The target is a Bacillota protein with a ribosomal protein eL8/eL30/eS12/Gadd45 domain, and the binder is an antibody Fv. The site covers a helix and its neighboring loops and strands.

Target sequence: MSLDDIRQAKKKTVGTNQTLKALRQPSGRVVCVYVAKDAEPRVTEPVVQLASKLGVPIEWVDTMRQLGKACGIEVGAASACILAE

Starting design: VH: DVQLQESGPSLVKPSQTLSLTCSVTGDSISDYAWSWIRKFPGNRLEYMGYVRFDGIFAYNPSLKSRISITRDTSKNQYYLDLNSVTTEDTATYYCANSPFDYWGQGTLVTVSA VL: DIVLTQSPATLSVTPGNSVSLSCRASQSVVRALHWYQQKSHESPRLLIKFAKSRHSGIPSRFSGSGSGTDFTLSINSVETEDFGMYFCQQAYKAPFTFGGGTKLEIK

Co-folded model of the target and the binder:
């Protein structure tokens, strides 16, 4: 999965709280999680730990700015995910 | 308190299929992801793959043509099948949750004629 | 695949002394690096997750540091129960890989 994949995704979450909520819902079917390398670890570690427990792939993105831009928002994002259609 | 226990044959002949069972207690295999890892003689560890709570699986590419990881949620068990084994597949096989904070005790499988 | 190189291969220490074990990754794994202990005839035991976070029940004499490519496991005042093998493992990119291990033995 790449930044182009989340840019083009019809179903996605942006932000750590929404991404955690999606991971907790079995019916949500998270395909891939994106995590910014420059985000504060305390903010992103819950996402990384839960995705790892669930076996959901993690794509590491260099910056929050890049991830936010790929998700179509004007601010940075610490994490995001793609949901299955 | 999660516990994992490997079972299966300790000796397999070359070209046969190595088949192992992991029995899980203290948690449901319908939750999270469940892995197989092996340790070769000489202390080299290799991640083999996993099966997810929803039945999706992922394999180490070095094994993808030979490996199958499946599950039976009614028995709370998951399985390893490794086809076409050679003596290089001799190892101690572990089942483990993901990430690997609970491990089975391991079972030595020897591949020998 | 991401290669993890552990050094030294063997480390001899007198109980009560402190040691540091090295793990170097062939590319950045950010903080997705775990440490395990394995004693003879036992299963691996998770010590440190995500480079620095001590797993539940692990004594405080174990600590981890580093990020990116260079990681260290430190054992402050080694005890006789600490002798055995130590492995690092990256969880950054599949296939997940392990280091070759460091054997900690009594001097």

Numbering is sequential along each chain, not by an antibody scheme. All structures and binding changes here were computed, not measured.

## Trial 1

Heavy-chain S98N came with light-chain S53K + Y92L. The serines had grazed target S52/K53 and E45, respectively, while Y92 hydrogen-bonded to K37 and lay against W60. The predicted effect was an impairment, so the start remained the working design.

Light-chain K53 gained a salt bridge to target E45, but L92 kept only W60, and N98 stayed peripheral. Losing the aromatic ring may have outweighed the new charge pair.

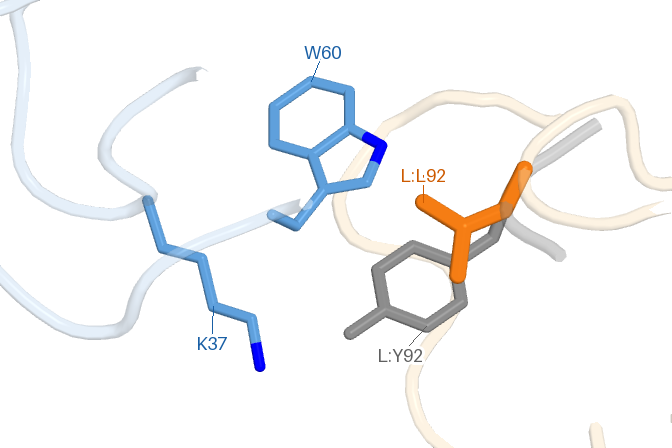
Light-chain Y92L beside target K37 and W60, with the old side chain gray, the new one orange and target residues blue. Only one of the repeated predictions is pictured each time, with dashes for its possible hydrogen bonds; the text counts only contacts that most of the models share.

## Trial 2

Heavy-chain Y32Q + F53Y changed residues resting on target K53 and L54, respectively. When modeled, the complex was stabilized, and this became the working design.

Q32 kept its contact. Y53 added hydrogen bonds to the target backbone at G28, V30 and L54, and heavy-chain R52 reached the V31 backbone. The added hydroxyl probably helped anchor CDR-H2 to the target loop, though neither edit was tested alone.

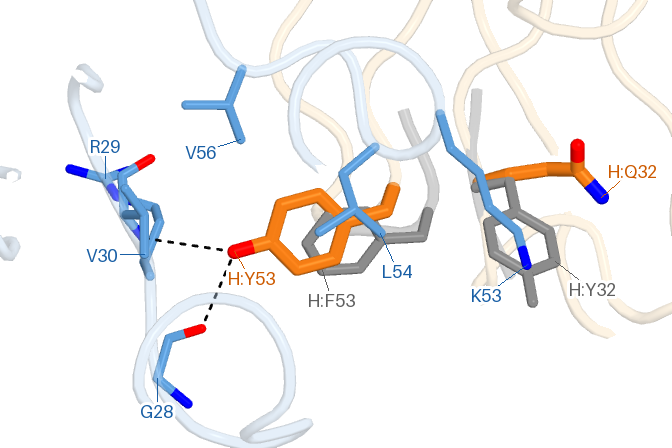
Heavy-chain F53Y + Y32Q with target G28, V30, K53 and L54.

## Trial 3

Heavy-chain Y53M and light-chain Y92K replaced the tyrosines bonding to target G28/V30 and K37. The variant was dropped, with much worse predicted binding.

M53 touched target P26 instead, K92 only brushed I58, and heavy-chain R52 lost V31. Methionine cannot replace a hydroxyl's hydrogen bonds, and lysine probably sat poorly near target K37.

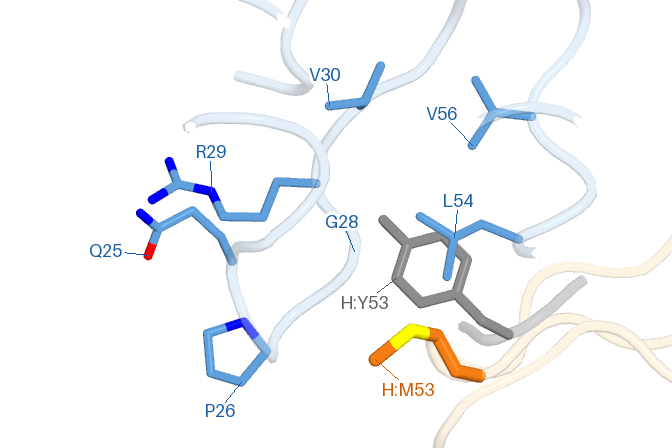
Heavy-chain Y53M with target P26, G28, V30 and L54.

## Trial 4

Heavy-chain R52F + I56Q accompanied light-chain Y92I. R52 had bonded to the target's V30/V31 backbone, I56 had touched R29, and Y92 had held K37 and W60. Predicted binding went sharply down.

The Fv docked differently, with F52 on target R29, Q56 unengaged and I92 at V31 and E85. Removing hydrogen-bond donors from both chains plausibly undid the original pose.

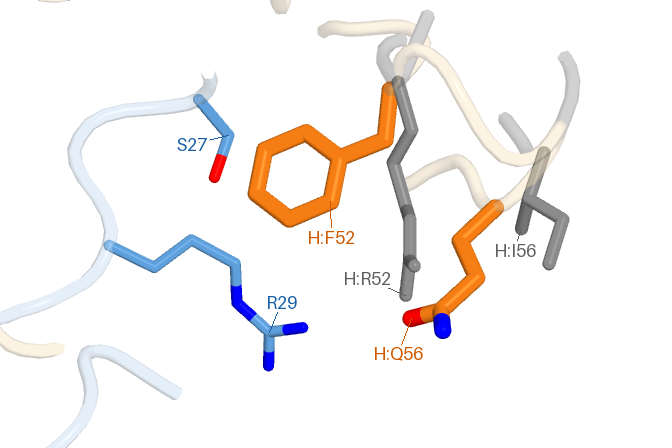
Heavy-chain R52F + I56Q near target S27 and R29, with the old binder laid onto the new pose.

## Trial 5

Heavy-chain D54Q + S98Q joined light-chain F50H. D54 had touched target R29, S98 had bonded to the S52 backbone, and F50 had covered V48 and Q49. The prediction was a large impairment.

Q98 kept its bond, but Q54 barely reached target R29, H50 lost V48, and CDR-H2 lost bonds to V31 and L54. Weaker hydrophobic cover and a loosened CDR-H2 could both have contributed.

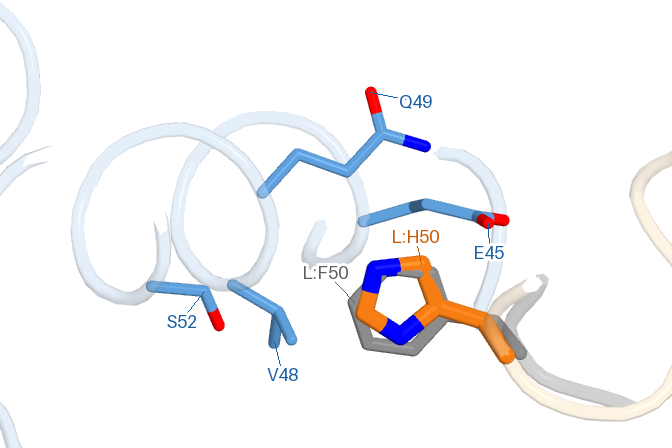
Light-chain F50H with target V48 and Q49.

## Trial 6

Heavy-chain Y50W + D54Q altered a hydrogen bond to the target's G55 backbone and the contact with R29. The modeled complex was strongly destabilized.

W50 still touched target G55 without bonding, and Q54 bonded to the S27/G28 backbone. Elsewhere, bonds to V31, L54 and K37 disappeared. Both D54Q variants lost the V31 and L54 bonds, suggesting that glutamine disturbed CDR-H2.

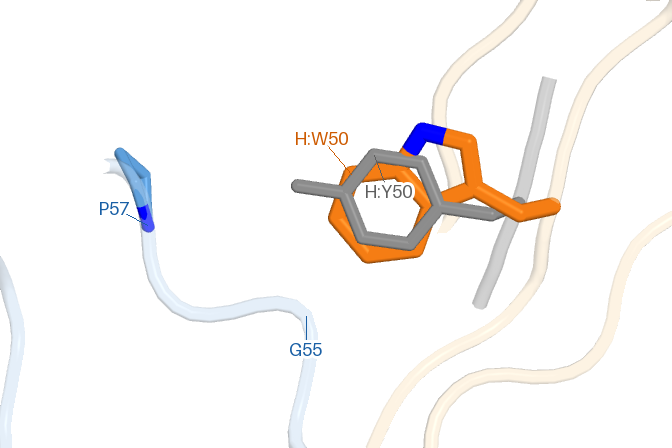
Heavy-chain Y50W with target G55 and P57.

## Trial 7

In heavy-chain A33K + R52V, the alanine had shared a backbone hydrogen bond with target K53, and the arginine had bonded to V30/V31. The variant was predicted to bind worse and was dropped.

The pose changed, leaving K33 skimming target P26/S27 and V52 without steady contact. Lysine probably crowded a close backbone approach, while valine could not supply arginine's bonds.

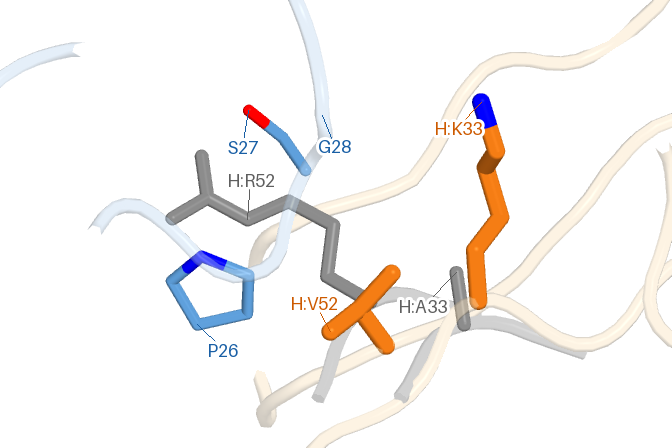
Heavy-chain R52V + A33K near target P26, S27 and G28, with the old binder laid onto the new pose.

## Trial 8

Of heavy-chain A33G + F57P + A58I, only position 33 had steadily touched the target, at K53 and L54. Predicted binding went up, and all three edits entered the working design.

G33 kept the backbone bond to target K53, I58 picked up P57, and heavy-chain Y53 reached V56. The binder's new proline made no steady contact. Added hydrophobic packing may explain the gain, despite heavy-chain S98 losing its hydrogen bond.

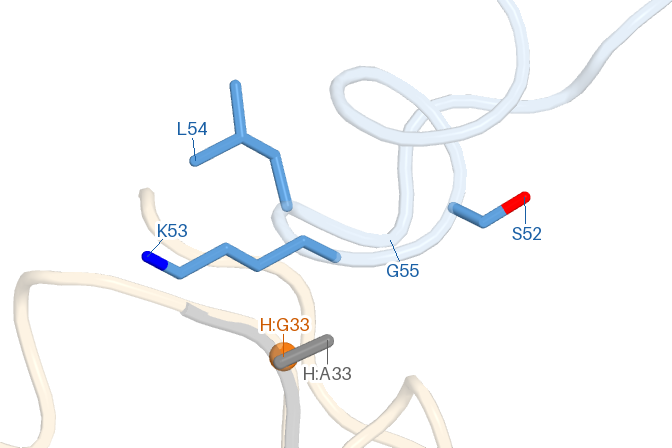
Heavy-chain A33G with target K53, L54 and G55.

## Trial 9

Heavy-chain D31N came with light-chain V30L + A32E. D31 had grazed target K53/L54, V30 had touched K37, and A32 had barely reached W60. This was a probable improvement in the model and became the working design.

Both L30 and E32 now packed against target W60, N31 stayed peripheral, and heavy-chain S98 regained its bond. The longer side chains likely covered the tryptophan better.

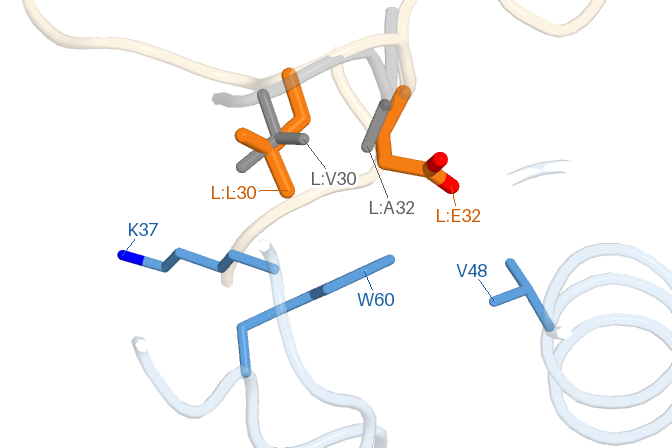
Light-chain V30L + A32E with target K37 and W60.

## Trial 10

Heavy-chain Q32R + S98A joined light-chain Y92F. Q32 had rested on target K53, S98 had bonded to S52, and Y92 had held K37 and W60. The modeled complex was essentially unaffected, so the working design stayed.

R32 put a like charge beside target K53, and both hydroxyl bonds vanished, but F92 kept W60. The ring at light-chain 92 apparently mattered more than its hydroxyl.

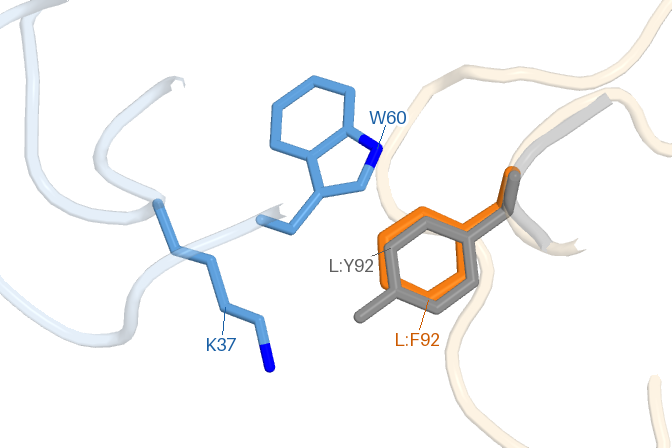
Light-chain Y92F with target K37 and W60.

## Trial 11

Heavy-chain Y50G + I56L + S98R changed residues contacting target G55, R29 and S52/K53, respectively. The variant showed no predicted gain or loss and was not kept.

G50 lost contact, L56 kept target R29, and R98 added a bond to the S52 side chain. Either heavy-chain Y50 was dispensable or the arginine compensated.

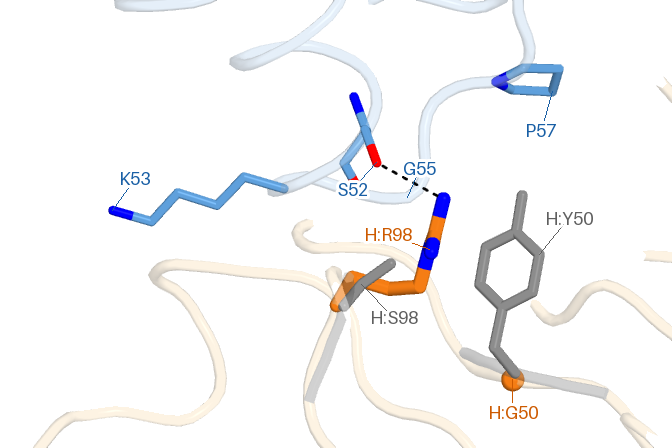
Heavy-chain S98R + Y50G with target S52, K53 and G55.

## Trial 12

Heavy-chain S98A and light-chain E32Q edited contacts with target S52/K53 and W60, respectively. Predicted binding stayed put, as did the working design.

A98 again lost the hydrogen bond, and Q32 still lay against target W60. Neither that bond nor the glutamate's charge seemed essential.

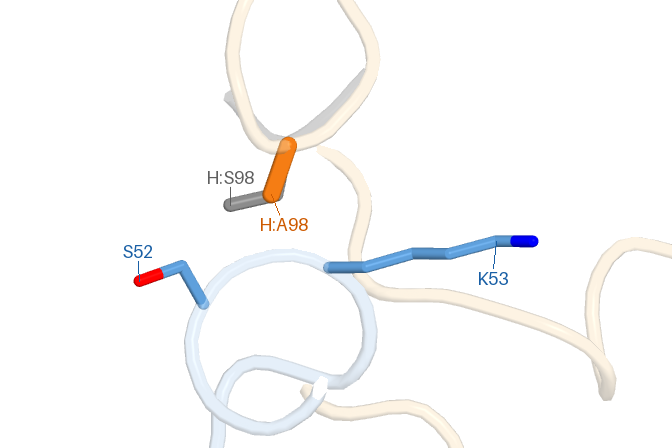
Heavy-chain S98A with target S52 and K53.

## Trial 13

Heavy-chain G33Y + Y53H accompanied light-chain L30A. G33 had bonded to target K53, Y53 had bridged G28/V30 and L54/V56, and L30 had covered K37 and W60. The predicted impairment was severe.

No reliable pose emerged, so contacts could not explain it. A tyrosine may simply not have fitted where glycine had approached the target backbone.

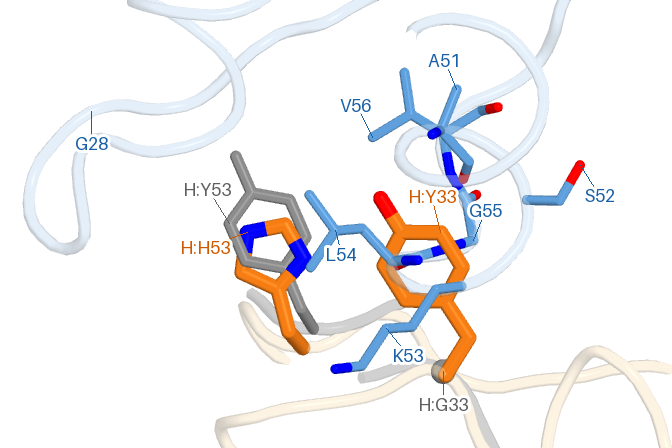
Heavy-chain Y53H + G33Y near target G28, K53 and L54, with the variant laid onto the earlier design's pose.

## Trial 14

Heavy-chain R52K + S98T came with light-chain E32P, at positions contacting target V30/V31, S52/K53 and W60, respectively. Modeled stability was about unchanged, and the edits were not kept.

K52 retained the V30 bond, T98 bonded to the target backbone at S52, K53 and G55, and P32 kept W60. The extra bonds may have offset lost R29 contacts, including a salt bridge from heavy-chain D54.

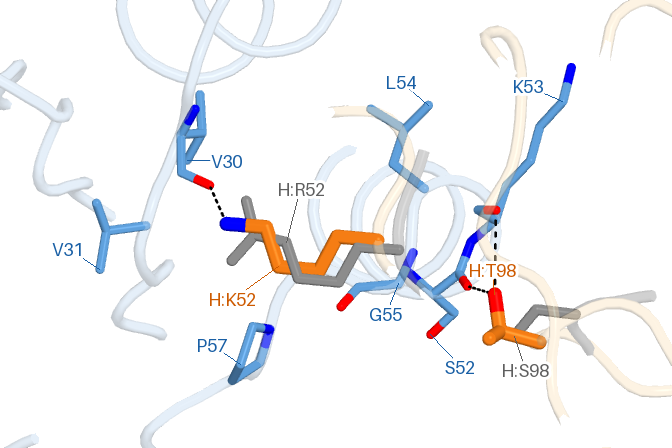
Heavy-chain R52K + S98T with target V30, V31, S52, K53 and G55.

## Trial 15

Heavy-chain Y50F + Y53V + I56W replaced residues bonding to target G55, bonding to G28/V30 and touching R29, respectively. The variant was dropped, being predicted to bind far worse.

F50 kept only packing, V53 held only target L54, and both W56 and heavy-chain D54 were left without R29. Since Y50 had been removed earlier without net cost, losing the G28–V30 loop was the likelier cause.

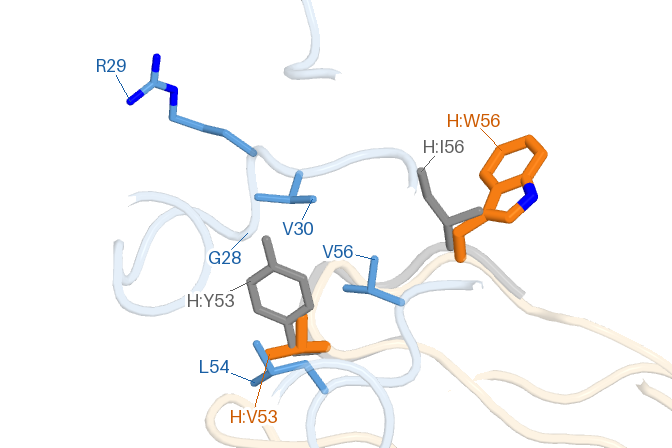
Heavy-chain Y53V + I56W with target G28, R29, V30 and L54.

## Trial 16

Heavy-chain Y53E + S98N again changed the residues bonding to target G28/V30 and S52. Predicted binding fell steeply.

E53 kept only target L54, N98 made glancing contacts, and heavy-chain I58 lost P57. Glutamate likely failed because it offered neither a ring nor a donor for backbone carbonyls, though N98 may have contributed.

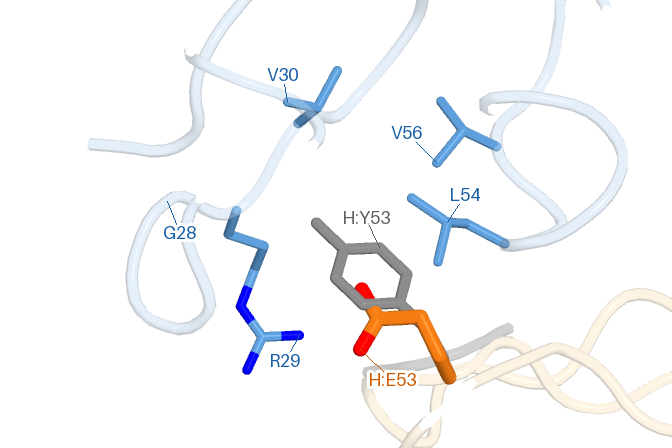
Heavy-chain Y53E with target G28, V30, L54 and V56.

## What the predictions favor

The best design came from trial 9, carrying heavy-chain D31N + Y32Q + A33G + F53Y + F57P + A58I and light-chain V30L + A32E. It had a confidently modeled interface and far better predicted binding than the start.

Final design: VH: DVQLQESGPSLVKPSQTLSLTCSVTGDSISNQGWSWIRKFPGNRLEYMGYVRYDGIPIYNPSLKSRISITRDTSKNQYYLDLNSVTTEDTATYYCANSPFDYWGQGTLVTVSA VL: DIVLTQSPATLSVTPGNSVSLSCRASQSVLRELHWYQQKSHESPRLLIKFAKSRHSGIPSRFSGSGSGTDFTLSINSVETEDFGMYFCQQAYKAPFTFGGGTKLEIK

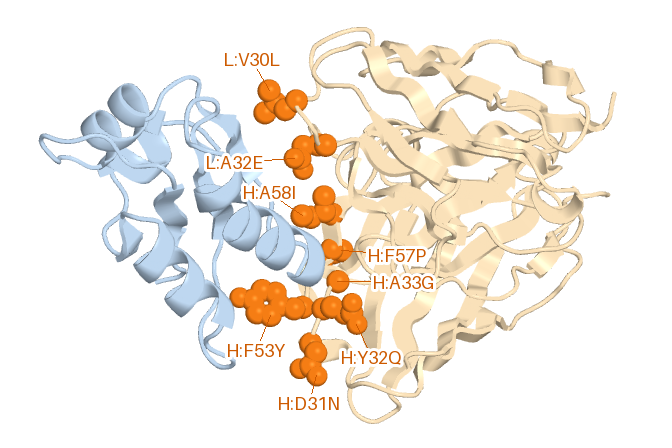
The final complex, with the target pale blue, the binder pale orange and side chains changed from the start as orange spheres.

Edits always came in groups, so single-position preferences are inferences. On the heavy chain, the predictions favor tyrosine at 53, bonding to the target's G28/V30 backbone while packing on L54 and V56. They also favor a long donor (R or K) at 52, a tiny residue at 33 against target K53, aspartate at 54 and an aliphatic residue at 56 beside R29, and isoleucine at 58 over P57. Position 98 tolerated A, T and R.

On the light chain, they favor surrounding target W60 with leucine at 30, an aromatic ring at 92 and something larger than alanine at 32, charged or not.

The predictions argue against replacing heavy-chain Y53, adding bulk at heavy-chain 33, putting hydrophobic residues at 52 or glutamine at 54, and removing the ring at light-chain 92.